Worked Example: Mutations in a Three-Helix Minibinder Against an Abi-like Protein

The target is an Abi-like protein from Actinomycetes, and the sequence shown may be one domain of it. Abi families take their name from abortive infection, a bacterial defence against phages. Every structure and every binding effect described here is computed, not measured.

Target sequence: MPEKSLRARGSLRYEKPPLTVDALLTLLSERGLHFPDPDKAGRYLRHIGYYRLSPYTIPFQQRDRWPAHIFREGTTFEDVLDLYVFDRALRLLVTDALERVEVAVRAALTDHMSTAQSA

Starting binder sequence: DDIEEAYDEAVRAVRRLARDARGPARREALRDFASALRELIRAFEEAEAEGADIREVLELLKRLLEVVERYL

Here is the predicted structure of the unmutated complex.
Amino acid sequence: MPEKSLRARGSLRYEKPPLTVDALLTLLSERGLHFPDPDKAGRYLRHIGYYRLSPYTIPFQQRDRWPAHIFREGTTFEDVLDLYVFDRALRLLVTDALERVEVAVRAALTDHMSTAQSA
Amino acid sequence: DDIEEAYDEAVRAVRRLARDARGPARREALRDFASALRELIRAFEEAEAEGADIREVLELLKRLLEVVERYL
């Protein structure tokens, strides 16, 4: 029943500190990600954080090598960054639209209730 | 304003992704986004028909889809 002992220590091991930017660059390079401009990549990794960036690495990984997270040949950090930037910009557009849809739905519900009562 | 800046940034990102569009991963990503964007536009068109005030953002989304599809 060794799993029970490991589970008891799981919260400490489960909450490892985040990798430093230098460690991240090394890890991603070992997985096949190219860094034409490592200083720029480091600045973006510091500002964005790998937690936010990591989902955008997945489309560029070799699926037959999963879960090793090996990148497809020729993949650069800029590929991952461009995908992140596109998605973030798209999310801003979508959020604006969703807020306006909510306003319209609330107004329609209010008008319906008022008309039904006023009669 | 904020949505116009977001649109411009999205377009620049698509163009950078498409610069070497011969890579299968880049093409796959753009295709997946085009598919998701098309479904989203359809849903928002229904909301606009029911009175939602989203004409401006919906137009920007349609123009963004056109940009993405140019590279597919």

The site lies mostly on target helices running from Asp79 to Ala104, with Pro59, Phe60 and Arg72 at one edge. It mixes a greasy surface (Leu83, Phe86, Leu90, Leu93, Val94, Ala97, Val101) with acidic residues (Asp79, Asp82, Asp87, Asp96). The binder is a bundle of three helices, all of which touch the target. Each step below is compared with the reference, meaning the best-ranked design so far; the starting binder is the first reference.

1. The first step combines p.Leu17Thr + p.Val57Ala. In the reference, Leu17 on binder helix 1 touches target Asp79, Asp82 and Leu83, while Val57 on helix 3 rests against Leu93 and Ala97. The pair is predicted to be strongly deleterious, and the reference stays. The variant has no reliable modelled placement, so its new contacts cannot be read. Both replacements are smaller, which probably leaves less nonpolar surface to bury.

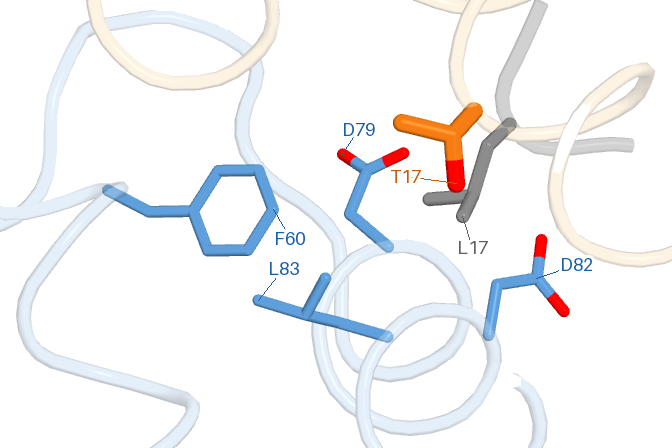
Close-up of p.Leu17Thr with target Phe60, Asp79, Asp82 and Leu83; the old side chain is gray, the new one orange and the target's residues blue. Each close-up shows one of several predicted models, with close polar atoms joined by dashes; some don't hold up in repeat predictions, and the text doesn't count them.

2. Next come p.Tyr7Leu + p.Asp53Tyr. Tyr7, on helix 1, makes only slight contact with target Leu93, and Asp53, in the loop before helix 3, only slight contact with Arg100. Computed binding goes down by a large margin, so the reference is kept. The binder's position becomes uncertain. One possible factor is that tyrosine lacks the negative charge Asp53 holds near Arg100, but the slight original contacts do not explain so large a loss.

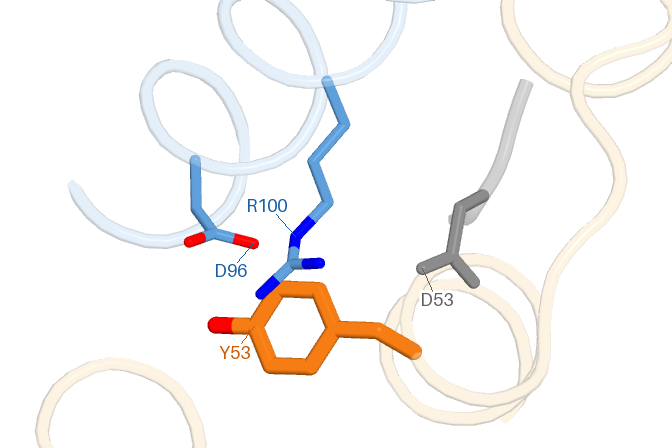
Close-up of p.Asp53Tyr, laid onto the earlier design's pose, with target Asp96 and Arg100.

3. The third step is p.Arg16Glu + p.Phe44Leu. Arg16 on helix 1 forms a salt bridge with target Asp82; Phe44 on helix 2 covers Val94, Ala97, Leu98 and Val101. Predicted binding is weaker, and the mutations are not carried forward. No trustworthy new contacts are available. Glutamate would put a negative charge where a positive one had paired with Asp82, a likely contributor.

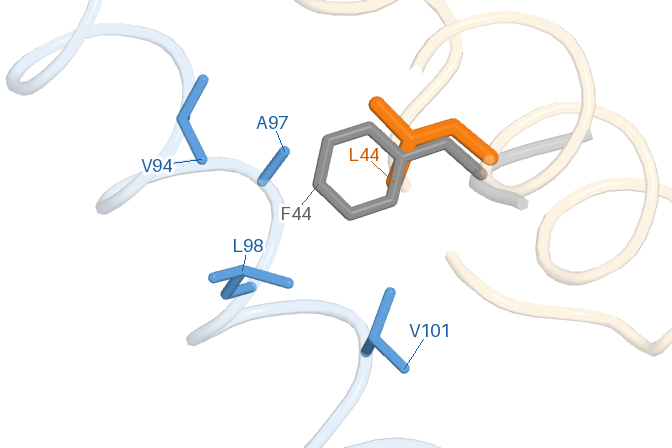
Close-up of p.Phe44Leu with target Val94, Ala97, Leu98 and Val101.

4. Two glutamates are introduced by p.Ala6Glu + p.Leu37Glu. Ala6, on helix 1, sits against target Ala89, Leu92 and Leu93, and Leu37, on helix 2, against Leu90. The double mutant scores below the reference, which remains in place. Its modelled pose is too uncertain to show what the glutamates touch. Charged side chains probably suit these nonpolar surroundings poorly.

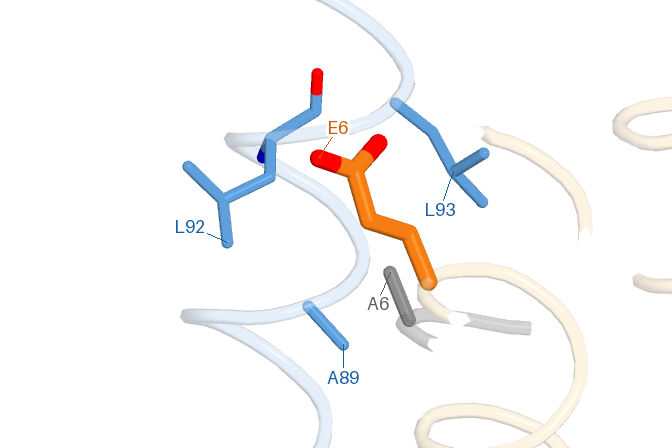
Close-up of p.Ala6Glu with target Ala89, Leu92 and Leu93.

5. Helix 2 receives p.Leu40Tyr + p.Ala47Arg. Leu40 contacts target Val94, and Ala47, further along, contacts Val101. The result is a large predicted loss, and the reference is unchanged. Where the new side chains settle cannot be said with confidence. Both are much bulkier than the residues they replace, so crowding is a reasonable inference, though the two effects cannot be separated.

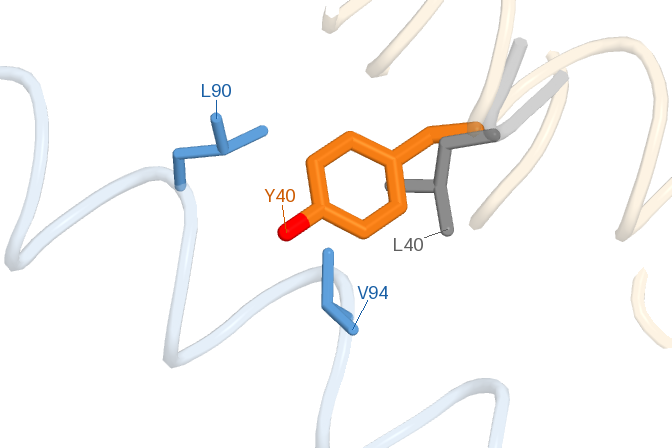
Close-up of p.Leu40Tyr, laid onto the earlier design's pose, with target Leu90 and Val94.

6. The sixth step joins p.Pro24Trp + p.Leu60Val. Pro24, at the start of helix 2, lightly meets target Arg72; Leu60, on helix 3, lightly meets Leu93. Together they are predicted to be deleterious, and neither is kept. The variant's arrangement on the target is unsettled. These peripheral contacts give no clear explanation for the loss.

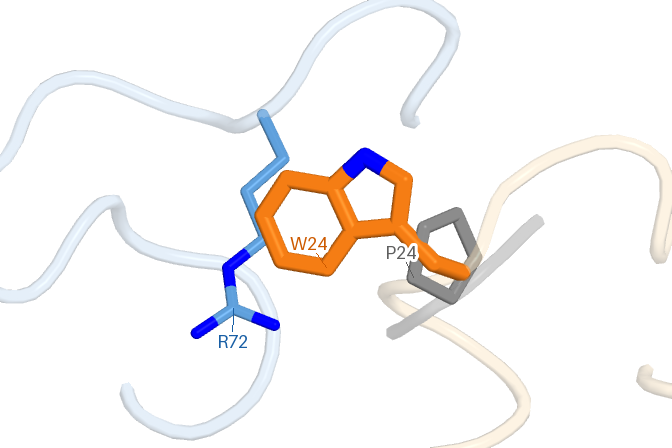
Close-up of p.Pro24Trp with target Arg72.

7. Helix 2 is changed again by p.Ala25Val + p.Ala36Arg. Ala25 touches target Phe60 and Arg72, whereas Ala36 has no steady target contact. Computed binding goes up by a large margin, and this double mutant becomes the new reference. Val25 keeps both of its neighbours, and Arg36 forms a salt bridge with Asp87. Elsewhere, Leu40 now reaches Leu90 and Val57 reaches Asp96. The added charge pairing plausibly helps, but the mutations were not tested apart.

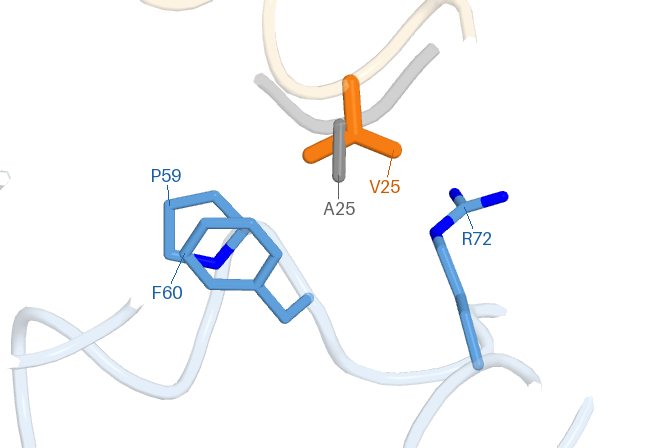
Close-up of p.Ala25Val with target Pro59, Phe60 and Arg72.

8. On the new reference, p.Arg16Glu + p.Arg36Ala are tried. Arg16 pairs with target Asp82 and Arg36 with Asp87. Predicted binding is much weaker, so both arginines stay. The model does not settle on a dependable pose. Neither replacement can supply the positive charge that these acidic residues had faced, which probably contributes; the share belonging to each position is unknown.

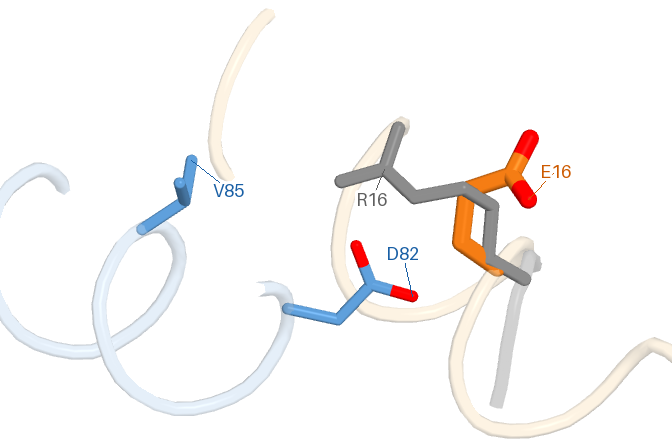
Close-up of p.Arg16Glu with target Asp82 and Val85.

9. The next pair is p.Arg22Gln + p.Val57Ala. Arg22, in the loop between helices 1 and 2, has no steady target contact; Val57 now touches target Leu93, Asp96 and Ala97. This is predicted to be strongly deleterious, and the reference holds. The binder shifts on the target: Gln22 still makes no steady contact, and Ala57 has none either. Alanine's smaller side chain may be too short to hold this part of the interface.

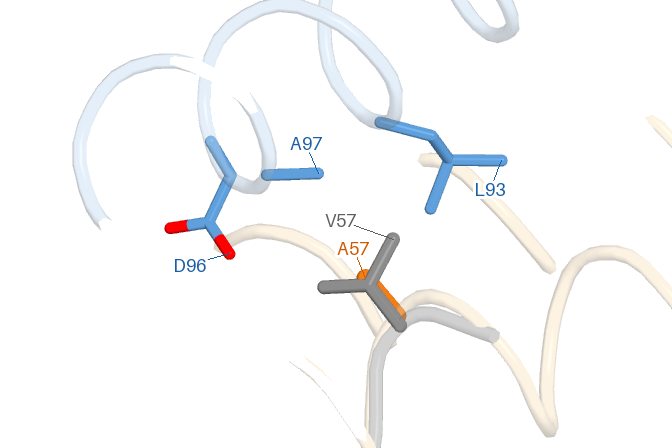
Close-up of p.Val57Ala with target Leu93, Asp96 and Ala97.

10. Larger side chains arrive with p.Ala6Met + p.Leu40Trp. Ala6 lies against target Ala89, Leu92 and Leu93, and Leu40 against Leu90 and Val94. The variant scores far below the reference and is set aside. Met6 retains Leu92 and Leu93 but not Ala89; Trp40 retains Val94, gains Leu98 and leaves Leu90. Val57 also loses Leu93 and Asp96. The added bulk may disturb the fit between helices and target.

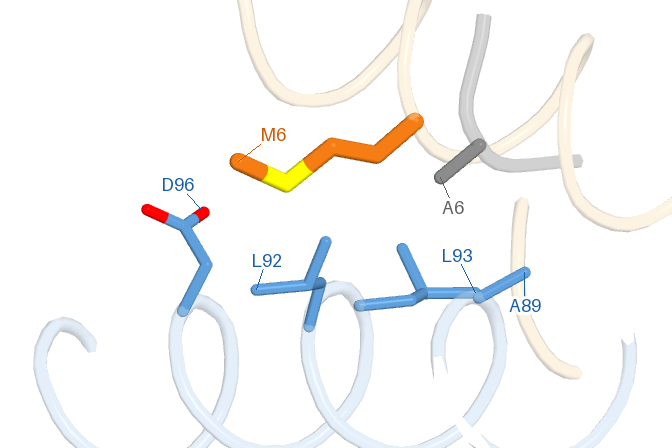
Close-up of p.Ala6Met with target Ala89, Leu92, Leu93 and Asp96.

11. Here the mutations are p.Ala13Asn + p.Arg26Phe. Ala13, on helix 1, contacts target Val85 and Phe86; Arg26, on helix 2, forms a salt bridge with Asp79. A large predicted loss follows, leaving the reference as it was. The new contacts remain unresolved. Phenylalanine cannot form Arg26's charge pair, and asparagine brings polarity to a largely nonpolar spot; either could contribute.

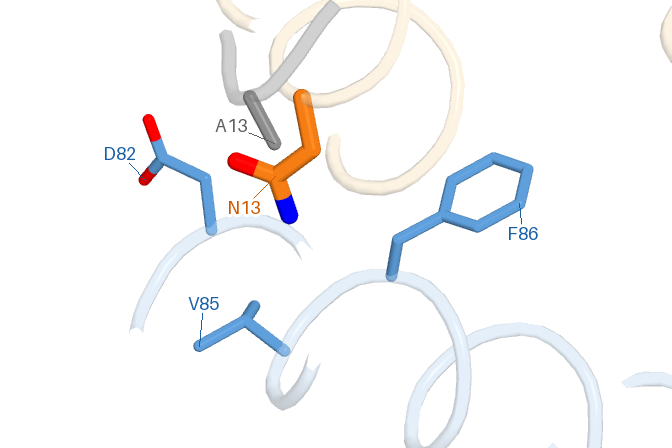
Close-up of p.Ala13Asn with target Asp82, Val85 and Phe86.

12. Size is redistributed by p.Ala47Leu + p.Leu64Ala. Ala47 on helix 2 now has only a slight contact with target Val101, while Leu64 on helix 3 covers Phe86. The pair is predicted to be strongly deleterious and is not retained. Its placement is too doubtful to list new contacts. Alanine at 64 offers less nonpolar surface to Phe86, one probable part of the loss.

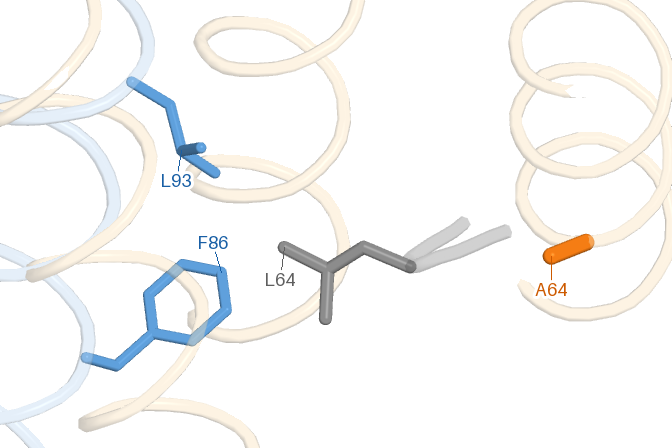
Close-up of p.Leu64Ala, laid onto the earlier design's pose, with target Phe86 and Leu93.

13. Methionine replaces leucine twice in p.Leu17Met + p.Leu64Met. Leu17 touches target Asp82 and Leu83, and Leu64 touches Phe86. Computed binding drops sharply, and the reference continues. No secure pose emerges for the variant. Methionine is also nonpolar, so polarity cannot account for this result; its different shape may matter, but the contacts do not settle the question.

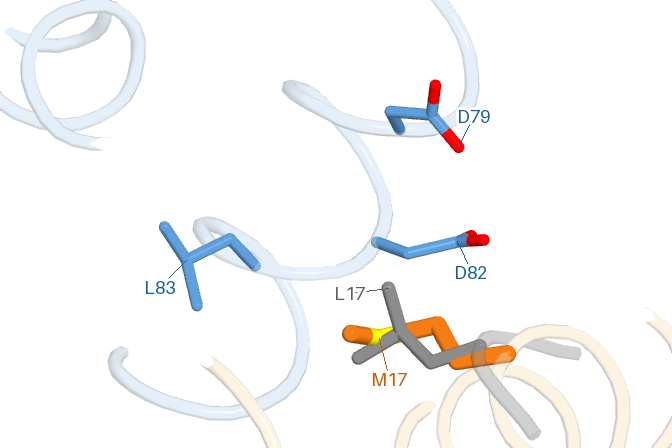
Close-up of p.Leu17Met with target Asp79, Asp82 and Leu83.

14. The next step is p.Leu17Asn + p.Leu61Ile. Leu17 again faces target Asp82 and Leu83, while Leu61 on helix 3 rests on Leu93. Predicted binding is far weaker, and both leucines are retained. The interface cannot be modelled with confidence. Asparagine gives up nonpolar surface near Leu83, a possible contributor, but the effect of isoleucine at 61 is not isolated.

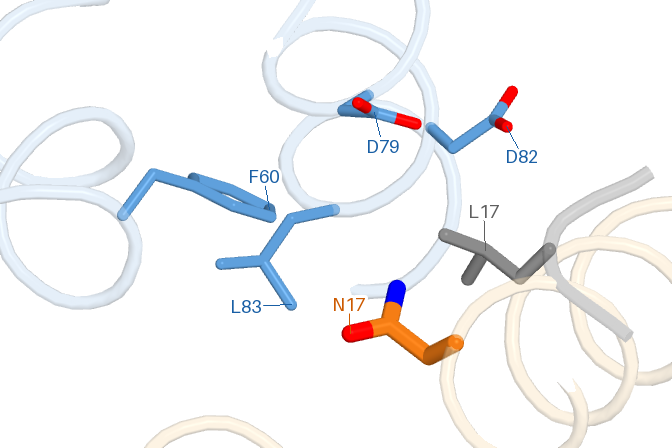
Close-up of p.Leu17Asn with target Phe60, Asp79, Asp82 and Leu83.

15. Now p.Ile3Asp + p.Ala29Val are combined. Ile3, near the start of helix 1, touches target Leu93 and Asp96; Ala29, on helix 2, makes slight contact with Leu83. The pair is predicted to be beneficial and becomes the new reference. Asp3 keeps both neighbours, although its negative charge lies close to that of Asp96. Val29 now meets Phe60, while Leu17 loses Leu83 and Val57 loses Asp96. Val29's added nonpolar contact may help; Asp3's contacts do not explain a gain.

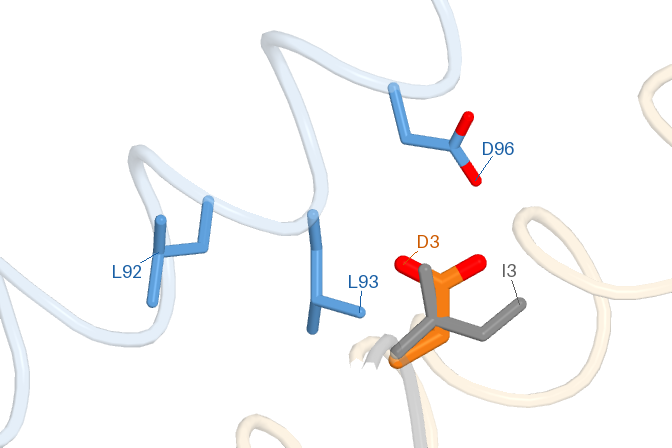
Close-up of p.Ile3Asp with target Leu92, Leu93 and Asp96.

16. Two nonpolar exchanges follow, p.Phe44Leu + p.Val57Ile. Phe44 contacts target Val94, Ala97 and Leu98; Val57 contacts Leu93 and Ala97. The combination is predicted to be neutral, and the reference is not replaced. Leu44 keeps only Ala97, whereas Ile57 touches Asp96, Ala97 and Arg100, and Leu37 gains Phe86. Contacts lost at one position may be offset by those gained elsewhere.

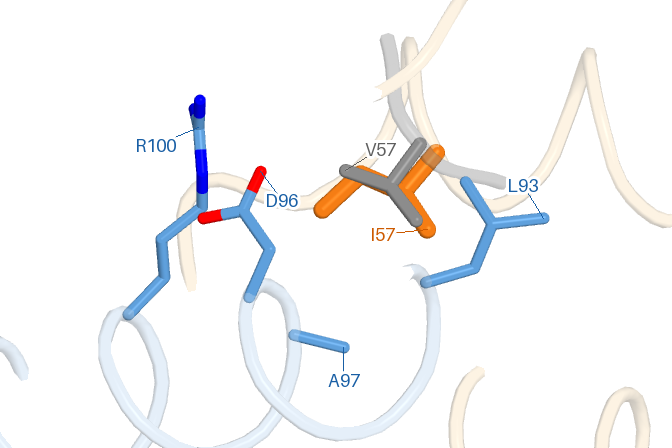
Close-up of p.Val57Ile with target Leu93, Asp96, Ala97 and Arg100.

17. The seventeenth step is p.Ala13Tyr + p.Gly51Met. Ala13 sits against target Asp82, Val85 and Phe86, and Gly51, in the loop after helix 2, lightly meets Ala104. The double mutant scores far below the reference, which stands. Its new contacts are not reliably defined. Both additions are large, so crowding is a likely but unproven cause.

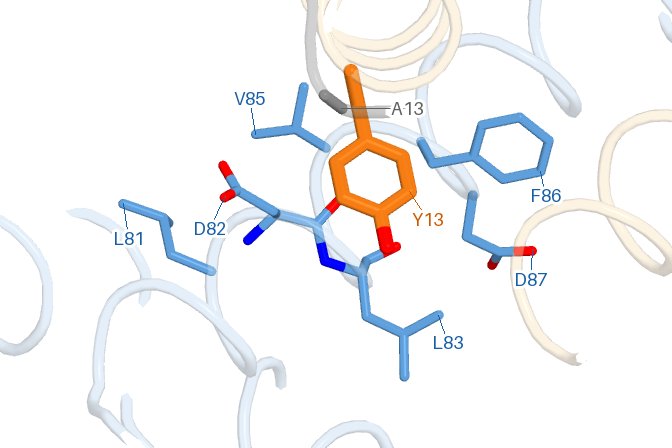
Close-up of p.Ala13Tyr, laid onto the earlier design's pose, with target Leu81, Asp82, Leu83, Val85, Phe86 and Asp87.

18. Helix 2 next takes p.Arg26Lys + p.Phe33Gln. Arg26 forms a salt bridge with target Asp79, and its side chain hydrogen-bonds to the backbone of Gly74; Phe33 touches Leu83 and Phe86. There is a predicted gain, and the pair enters the reference. Lys26 keeps the salt bridge but not the Gly74 bond, and Gln33 keeps both neighbours. Glu9 gains Ala89, Val29 gains Leu83 and Arg36 gains Leu90, while Ala6 loses Ala89, and Ala13 and Leu17 lose Asp82. Lysine's retained positive charge explains the surviving pair, but not which mutation brings the gain.

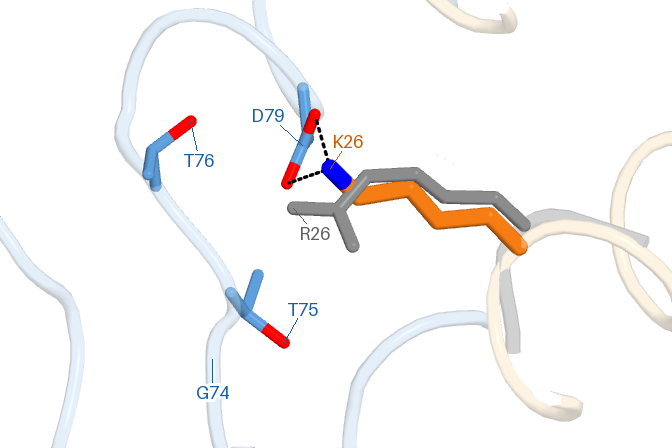
Close-up of p.Arg26Lys with target Gly74, Thr75, Thr76 and Asp79.

19. This step tests p.Asp3Tyr + p.Glu28Val. Asp3 touches target Leu93 and lies near Asp96; Glu28 on helix 2 forms a salt bridge with Arg72. Predicted binding is weaker, so the reference remains. Tyr3 keeps Leu93 but not Asp96, and Val28 only grazes Arg72. Ile54, Leu60 and Leu61 gain contacts with Val101, Leu93 and Val94 respectively, while Leu40 loses Leu90 and Val94, and Ala52 loses Val101. Valine's lack of charge, which ends the pairing with Arg72, probably contributes.

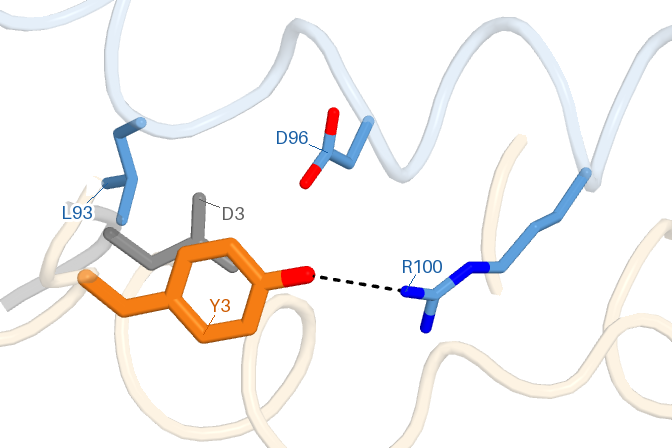
Close-up of p.Asp3Tyr with target Leu93, Asp96 and Arg100.

The best-ranked design is the reference set at step 18. It carries p.Ile3Asp + p.Ala25Val + p.Arg26Lys + p.Ala29Val + p.Phe33Gln + p.Ala36Arg, and its predicted binding is much stronger than the starting binder's.

Final binder sequence: DDDEEAYDEAVRAVRRLARDARGPVKREVLRDQASRLRELIRAFEEAEAEGADIREVLELLKRLLEVVERYL

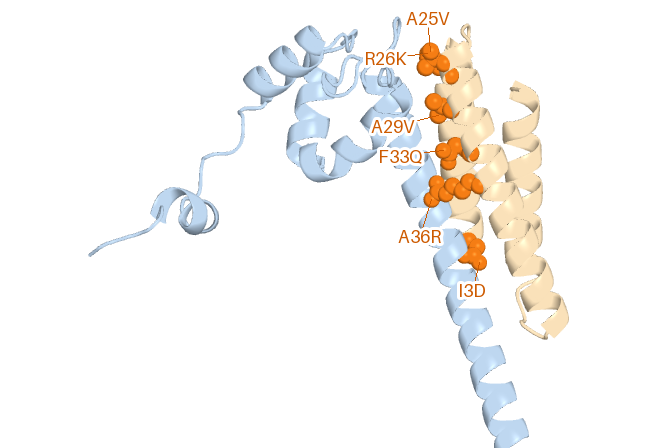
The whole final complex, with the target pale blue, the binder pale orange and the side chains that differ from the start shown as orange spheres.

What this target wants from a binder, as far as the predictions show, is a nonpolar core edged by matched charges. Binder Leu17, Leu37, Leu40, Leu61 and Leu64 carry much of that core, and the predictions favor keeping them as leucine: every pair that replaced one scored lower, even with another nonpolar residue. Position 57 favors valine or isoleucine over alanine. Phe44 makes broad contact, yet leucine there was tolerated alongside Ile57.

Around this core, the predictions favor positive side chains at 16, 26 and 36, facing target Asp82, Asp79 and Asp87, and a negative one at 28, facing Arg72. Lysine serves at 26, while glutamate at 16 accompanied a loss both times. Small residues are favored at 6, 13 and 47, where each larger replacement coincided with weaker predicted binding. Valine is favored at 25 and 29, beside the Phe60 edge.

Aspartate at 3 and glutamine at 33 belong to the best design, but their own contributions remain unresolved. Because every step changed two positions, these lessons are leads rather than isolated effects. The patterns to avoid are reversed charge beside the target's acids, lost nonpolar surface in the core, and added bulk where helix 1 lies close to the target.